Q: An exposed leucine sits among acidic side chains on one helix of the target, a DUF4440 domain-containing protein from Actinomycetes. What binder suits that surface?

Target: MPDRHSDEQHILSLEDLRYEAVLSSDFDAFAELCHEELVYAHSNGERDDLRGYVDKCRQGVYVYHRIDHPVDQVKILGDIALVLGEMQAELTIRGTRTELDNSALAVWIRVGTSWKLLAYQPTPKPVKAALGQRGPTASAGSTP

Starting minibinder, 79 residues: QSEAERIVEMMIEVLERLLKALAKAAKKISDADDDDFHGHDHGHGRHASARAAIRRIRRIIRRILRMLWELLYELRLQR

Predicted starting complex, target first:
Amino acid sequence: MPDRHSDEQHILSLEDLRYEAVLSSDFDAFAELCHEELVYAHSNGERDDLRGYVDKCRQGVYVYHRIDHPVDQVKILGDIALVLGEMQAELTIRGTRTELDNSALAVWIRVGTSWKLLAYQPTPKPVKAALGQRGPTASAGSTP
Amino acid sequence: QSEAERIVEMMIEVLERLLKALAKAAKKISDADDDDFHGHDHGHGRHASARAAIRRIRRIIRRILRMLWELLYELRLQR
Repeated sequence: MPDRHSDEQHILSLEDLRYEAVLSSDFDAFAELCHEELVYAHSNGERDDLRGYVDKCRQGVYVYHRIDHPVDQVKILGDIALVLGEMQAELTIRGTRTELDNSALAVWIRVGTSWKLLAYQPTPKPVKAALGQRGPTASAGSTP
Repeated sequence: QSEAERIVEMMIEVLERLLKALAKAAKKISDADDDDFHGHDHGHGRHASARAAIRRIRRIIRRILRMLWELLYELRLQR
């Protein structure tokens, strides 16, 4: 069996790939990285399944311009991997430019020789950048 | 660690760097289209064709990366 260091490096690469896929509008590639039972949460408390999120992306509801996703920790627990980190993004939501500043939990599950994204939960960080940001607050700009 | 493992690890590292460079290039092209003054065909095919090509190459690299990680997993099982 590969060791935890190998699995962690694999998970870090998959995190990069899933964000790269949405940045490049390759939603088929994003879907291929996901488990069919995916739960994709949004910072407004709504949840999508895989098809729901991908359909919104294909319709242009979300258009990502920049995503920074530093990882704080990867925990490998057998066939489950937890990714604890940040998701900082510049995007257009239904035509309105906005920014996200979330902490993030991603859950990956081992499937065969690879991993699939099973769950994503962002949490908006407290708004303390209001003085450095004109327009909507970071929380008000988050997707529903 | 085998020579095959080391080669696959190197390939992953190189492709990850290339993918990041292509993402930056795509952003620069997108920013240039917003300025409009760099377009010669009023933004018709010139920058749109380059953006499409970069997206296609990024897609190919992402697929290769996934294949390389699966190969690395199998190579490590043989240890």

A: The structures here are predicted, and each outcome comes from comparing modelled interfaces rather than from measurement. The binder meets the target mainly through its second helix. Each step is compared with the parent sequence, the best design so far.

Q: Would E13G/L19F/Y73R/R76E leave the binder binding any differently from the starting sequence?

A: Yes, more weakly, by prediction. In the second helix, R73 gives up tyrosine's packing on target P2 and nears target R110, while E76 loses the hydrogen bond to target S6 and nears target D3. Both bring like charges together, a plausible cost.

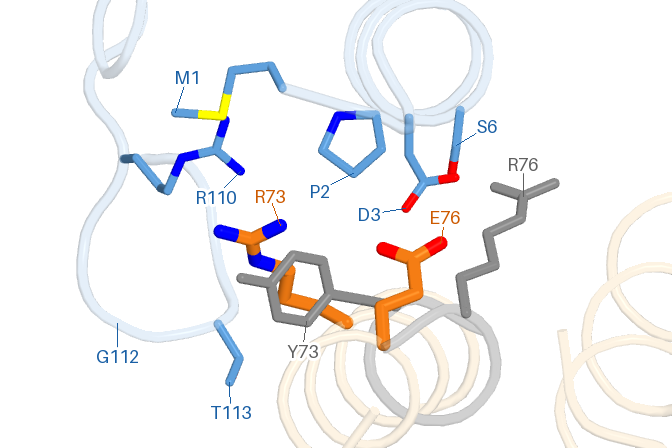
Y73R/R76E near target P2, D3, S6 and R110, with old side chains gray, new ones orange and target residues blue. Only one of the repeated predictions is pictured each time, with dashes for its possible hydrogen bonds; the text goes by what most predictions agree on, which may be fewer bonds.

Q: Would the R76K variant bind less well than the parent sequence?

A: No, it is predicted to bind better, and it is carried forward. Arginine hydrogen-bonds to target S6, whereas lysine packs against both S6 and P2. The slimmer side chain may fit this edge more comfortably.

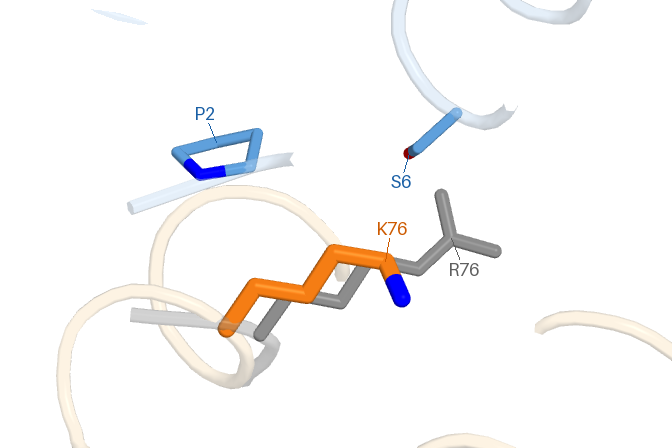
R76K beside target P2 and S6.

Q: Is R59Q/E70D/E74D/K76R expected to keep, gain or lose binding?

A: It is likely to lose a great deal, and no reliable complex emerges. It undoes the lysine gain, removes arginine's contact with target D26 and shortens both glutamates resting on target T113. The blame cannot be divided.

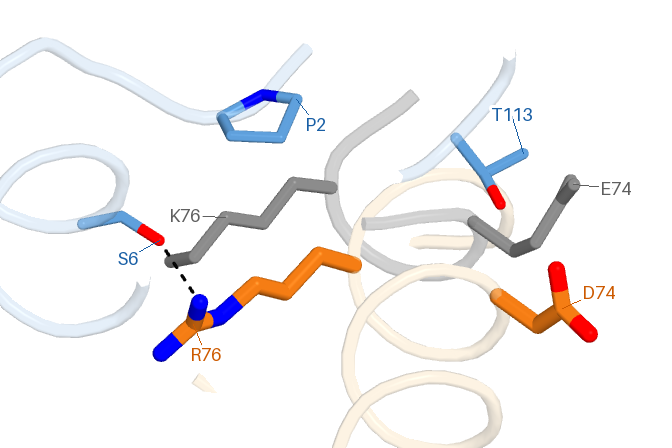
K76R/E74D with target P2, S6 and T113.

Q: Does A26Y/S30A/I64L/R66V leave the affinity intact?

A: Predicted affinity actually increases, making this the parent sequence. Binder R66 pairs with target E32 but also lies near positive K116; valine just grazes target L17 and L33. Relieving repulsion may outweigh the lost salt bridge, though the other three changes, which make no steady contact, could act through the fold.

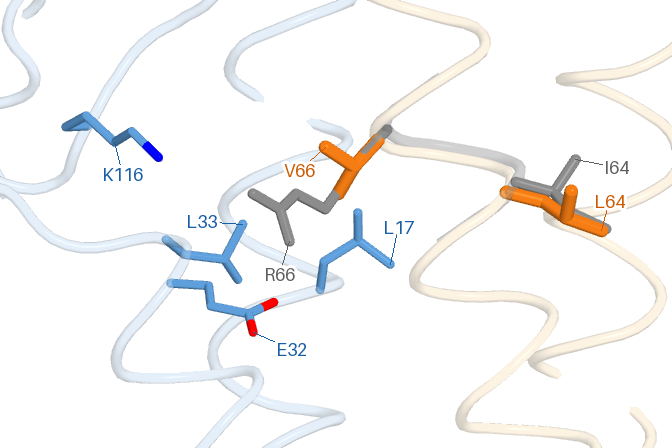
R66V/I64L with target L17, E32, L33 and K116.

Q: Would E3R/L19F/K27A/D41G make any difference to binding?

A: Yes, the modelled binding is weaker. F19, in the first helix, adds target L17 to leucine's contact with E20, but binder R59 and R62 lose packing on target D26 and E20 respectively. Of the other changed residues, only K27 even brushes the target, at H65. No single cause stands out.

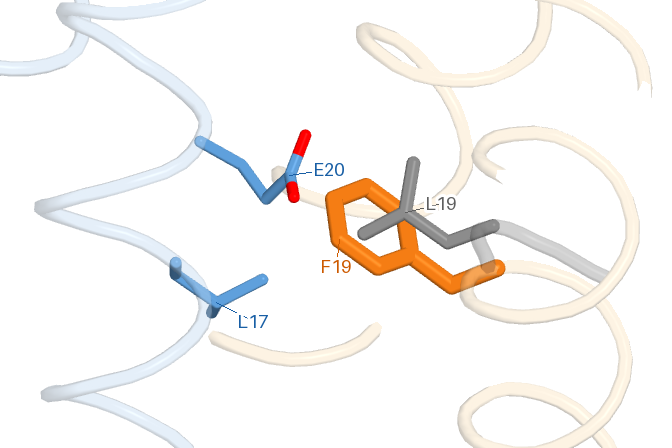
L19F against target L17 and E20.

Q: Would the G43Q variant bind less well?

A: No, about as well in the prediction. Neither residue at this loop position holds on to the target, and the parent sequence stays.

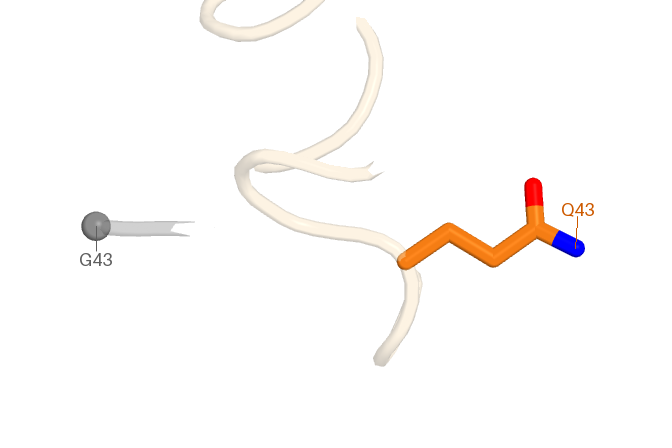
G43Q, with the old binder laid onto the new pose and no target residue close enough to draw.

Q: Should S2T/L19Y/R55Q/R62M keep, gain or lose binding?

A: It is expected to lose heavily. Binder R62 forms salt bridges with target E20 and D26 and a hydrogen bond to S24, while methionine keeps only packing on L17 and A21. Removing that charge from an acidic patch is the likeliest cause, even though Y19 gains contact with target L17.

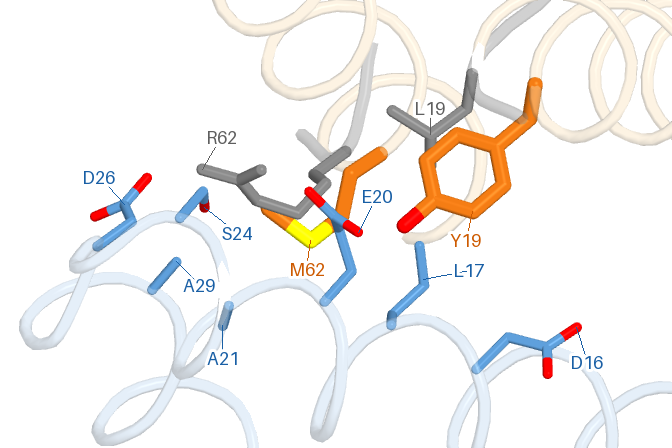
R62M/L19Y with target L17, E20, A21, S24 and D26.

Q: Is affinity preserved with R62I/L65E/E70I/E74N?

A: No, predicted affinity drops sharply, with no trustworthy placement of the binder. R62's salt bridges are again impossible, and a charged glutamate replaces the leucine covering target L17. Either could be costly, as could replacing the glutamates on target T113.

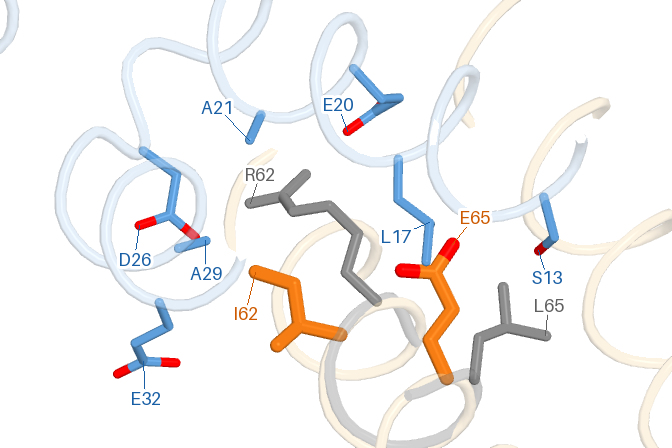
R62I/L65E laid onto the parent sequence's pose, near target L17, E20 and D26.

Q: Would R55Y/R58H/R63E/L77F bind any differently?

A: Yes, far more weakly by prediction, and its docking is uncertain. In the parent sequence, R58 pairs with target E20, R55 skims S24 and L77 rests on M1. Removing three arginines and adding a glutamate may suit this acidic face poorly.

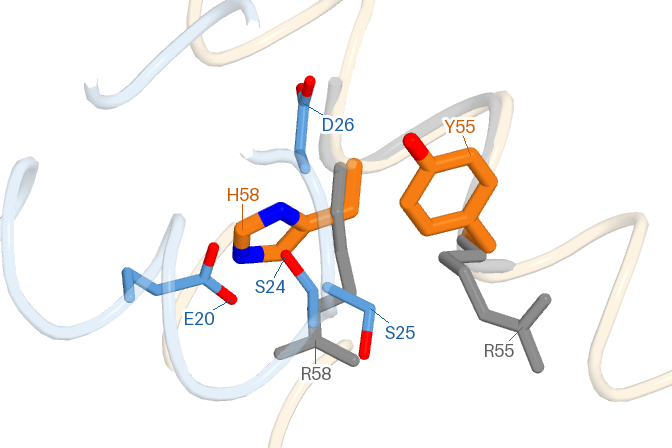
R55Y/R58H laid onto the parent sequence's pose, near target E20, S24 and D26.

Q: Would R59S/L65I bind less well than the parent sequence?

A: No, it is computed to bind better, and both changes stay. Serine hydrogen-bonds to target D26, where arginine by now merely packs, and isoleucine maintains the hydrophobic contact with target L17. The new bond may help, but the two changes are not tested apart.

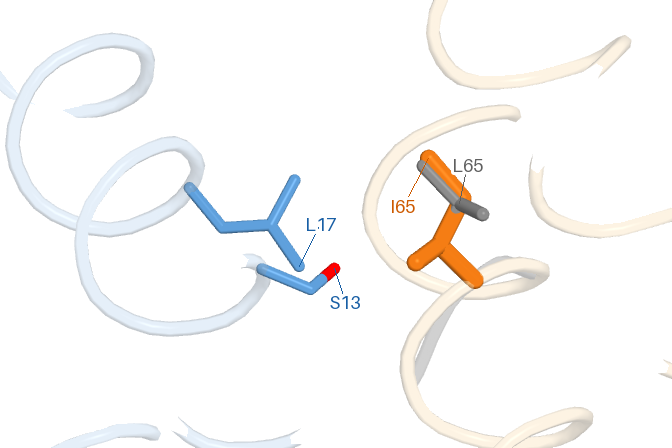
L65I beside target S13 and L17.

Q: Is I57A expected to keep, gain or lose binding?

A: It is likely to keep it. Neither side chain has a lasting target contact, and although binder L77 picks up target M1, the parent sequence is retained.

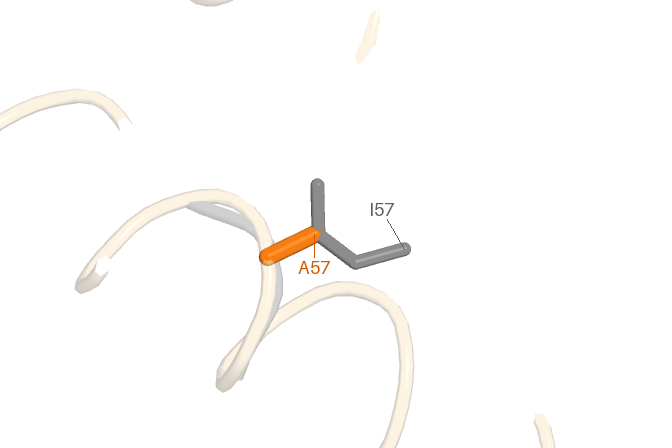
I57A, with no target residue near enough to draw.

Q: Does L19V/K27R/E70T/Y73F leave affinity intact?

A: No, modelled affinity falls steeply. Valine no longer reaches target E20, and T70 keeps target T113 but loses S114, while F73 packs much as tyrosine does. Binder E16 and S59 also lose their hydrogen bonds to target S13 and D26, so shorter side chains may loosen the wider interface.

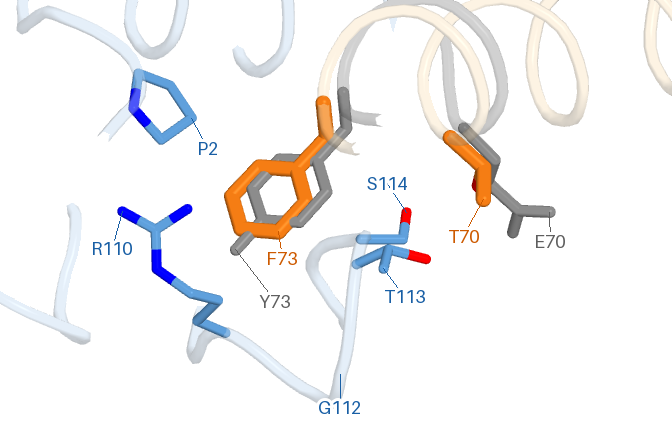
Y73F/E70T with target P2, T113 and S114.

Q: Would L19F/K24R/R58M/E74A alter binding?

A: Yes, it is predicted to strengthen, and this becomes the parent sequence. F19 spans target L17 and E20, and binder Y26 now packs on target S24 and hydrogen-bonds to its backbone. Meanwhile, positions 58 and 62 lose their salt bridges to target E20, and A74 leaves T113. New packing may compensate, but L19F also appears in two weaker variants and cannot take the credit alone.

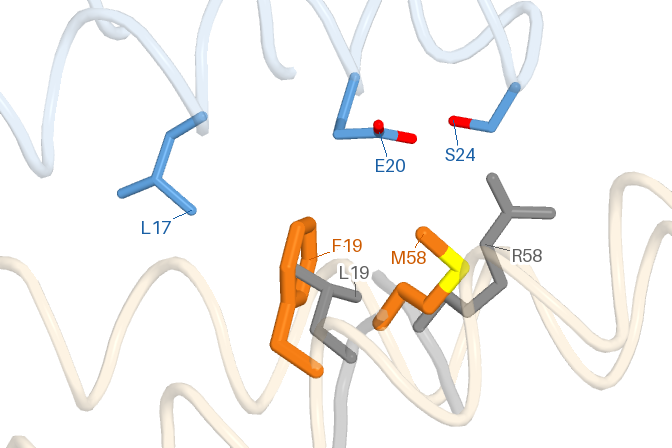
L19F/R58M with target L17, E20 and S24.

Q: Would Y26E/D35N/V66Y/E70D bind less well?

A: Yes, much less well in the prediction. E26 gives up tyrosine's hold on target S24, and D70 hydrogen-bonds to target T113 but loses S114. Y66 packs more fully than valine on target L14, L17 and L33, yet binder I65 loses L17, hinting that the larger ring pries the helix away.

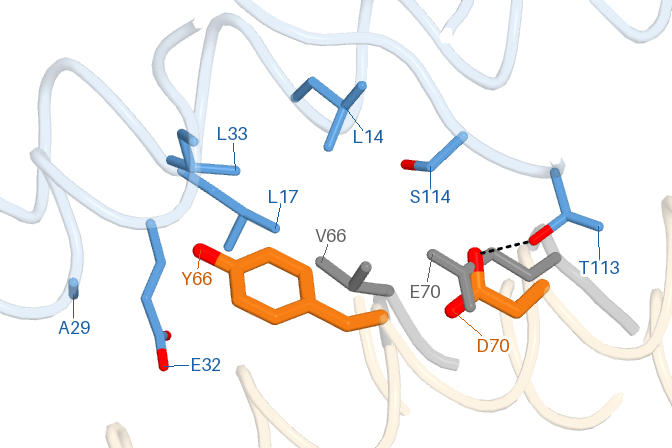
V66Y/E70D with target L14, L17, L33, T113 and S114.

Q: Is K20D/S59Y/W69Y/E70G likely to keep, gain or lose binding?

A: It is likely to lose binding. Y69 preserves tryptophan's packing on target Q9, H10 and S13 but not its hydrogen bond to S13, and G70 scarcely reaches the target. Y59 gains broad contact from target L17 to D26, but the binder shifts and F19 loses its packing, perhaps displaced by that bulk.

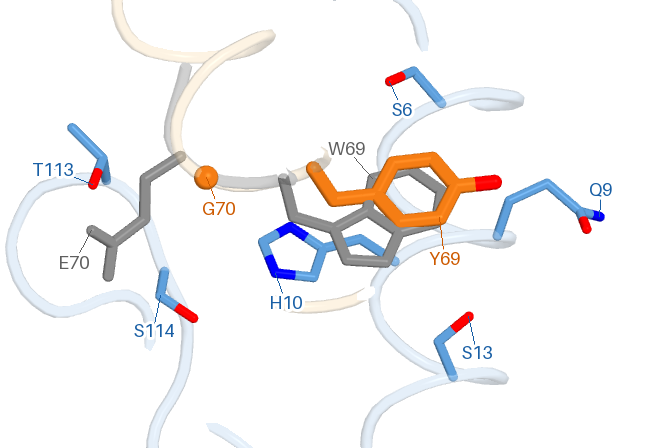
W69Y/E70G with target Q9, H10, S13, T113 and S114.

Q: Does K27A/S49A leave affinity intact?

A: Yes, predicted affinity holds, and the parent sequence stays. Only a glancing contact between binder K27 and target H65 disappears, and position 49 has no steady contact either way.

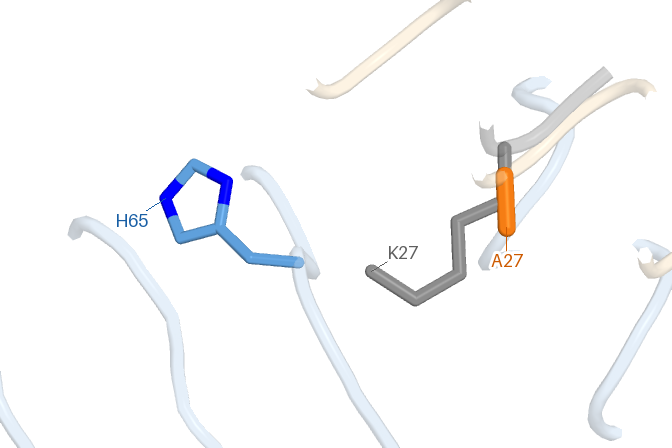
K27A near target H65.

Q: Would F37H/S59W/V66P/E70L bind any differently?

A: Yes, far more weakly by prediction, with no dependable complex. Proline at 66 probably disrupts the main binding helix, while tryptophan replaces the small serine bonded to target D26 and leucine replaces the glutamate on T113 and S114.

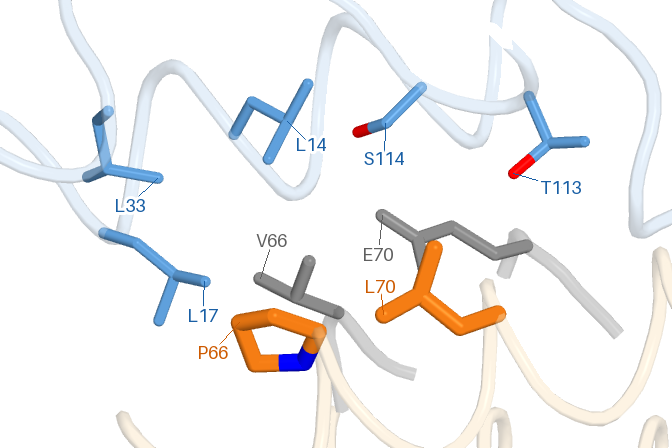
E70L/V66P with target L14, L17, L33, T113 and S114.

Q: Which design is best overall?

A: The one combining R76K, A26Y/S30A/I64L/R66V, R59S/L65I and L19F/K24R/R58M/E74A. It is predicted to bind far better than the start, with a confidently modelled interface.

Final sequence: QSEAERIVEMMIEVLERLFKALARAYKKIADADDDDFHGHDHGHGRHASARAAIRRIMSIIRRLIVMLWELLYALKLQR

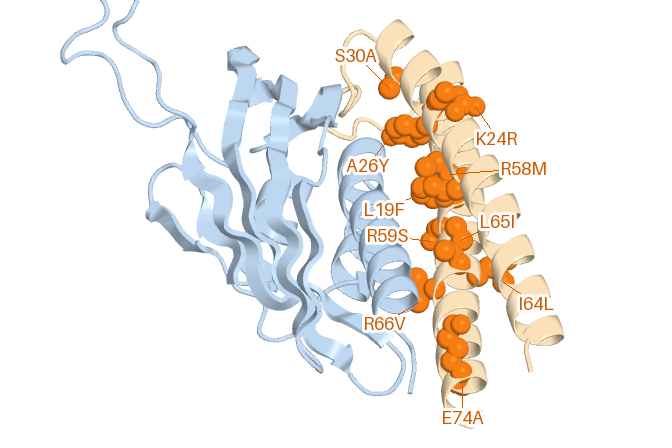
The final complex, with the target pale blue, the binder pale orange and side chains that differ from the start as orange spheres.

Q: What does this target want from a binder?

A: The predictions favor covering target L17 with hydrophobic F19 and I65 and the long side chain of R62, with a small V66 nearby. Around the acidic patch, they favor hydrogen bonds from binder Y26 and R55 to the backbone of target S24, and from S59 to target D26. Binder R63 pairs with target E32, although several earlier salt bridges prove dispensable.

Further along, binder W69 and E16 hydrogen-bond to target S13, E70 rests on T113 and S114, and aromatic Y73, K76 and L77 gather around P2. Every variant replacing R62 or E70 fares worse, though always with other changes present.

The predictions argue against like charges beside target D3 or R110, an acid over L17, large rings at binder positions 59 and 66, and proline in the binding helix. Those warnings are inferred from grouped changes, while the changes tried at 27, 43, 49 and 57 can be made with little predicted effect.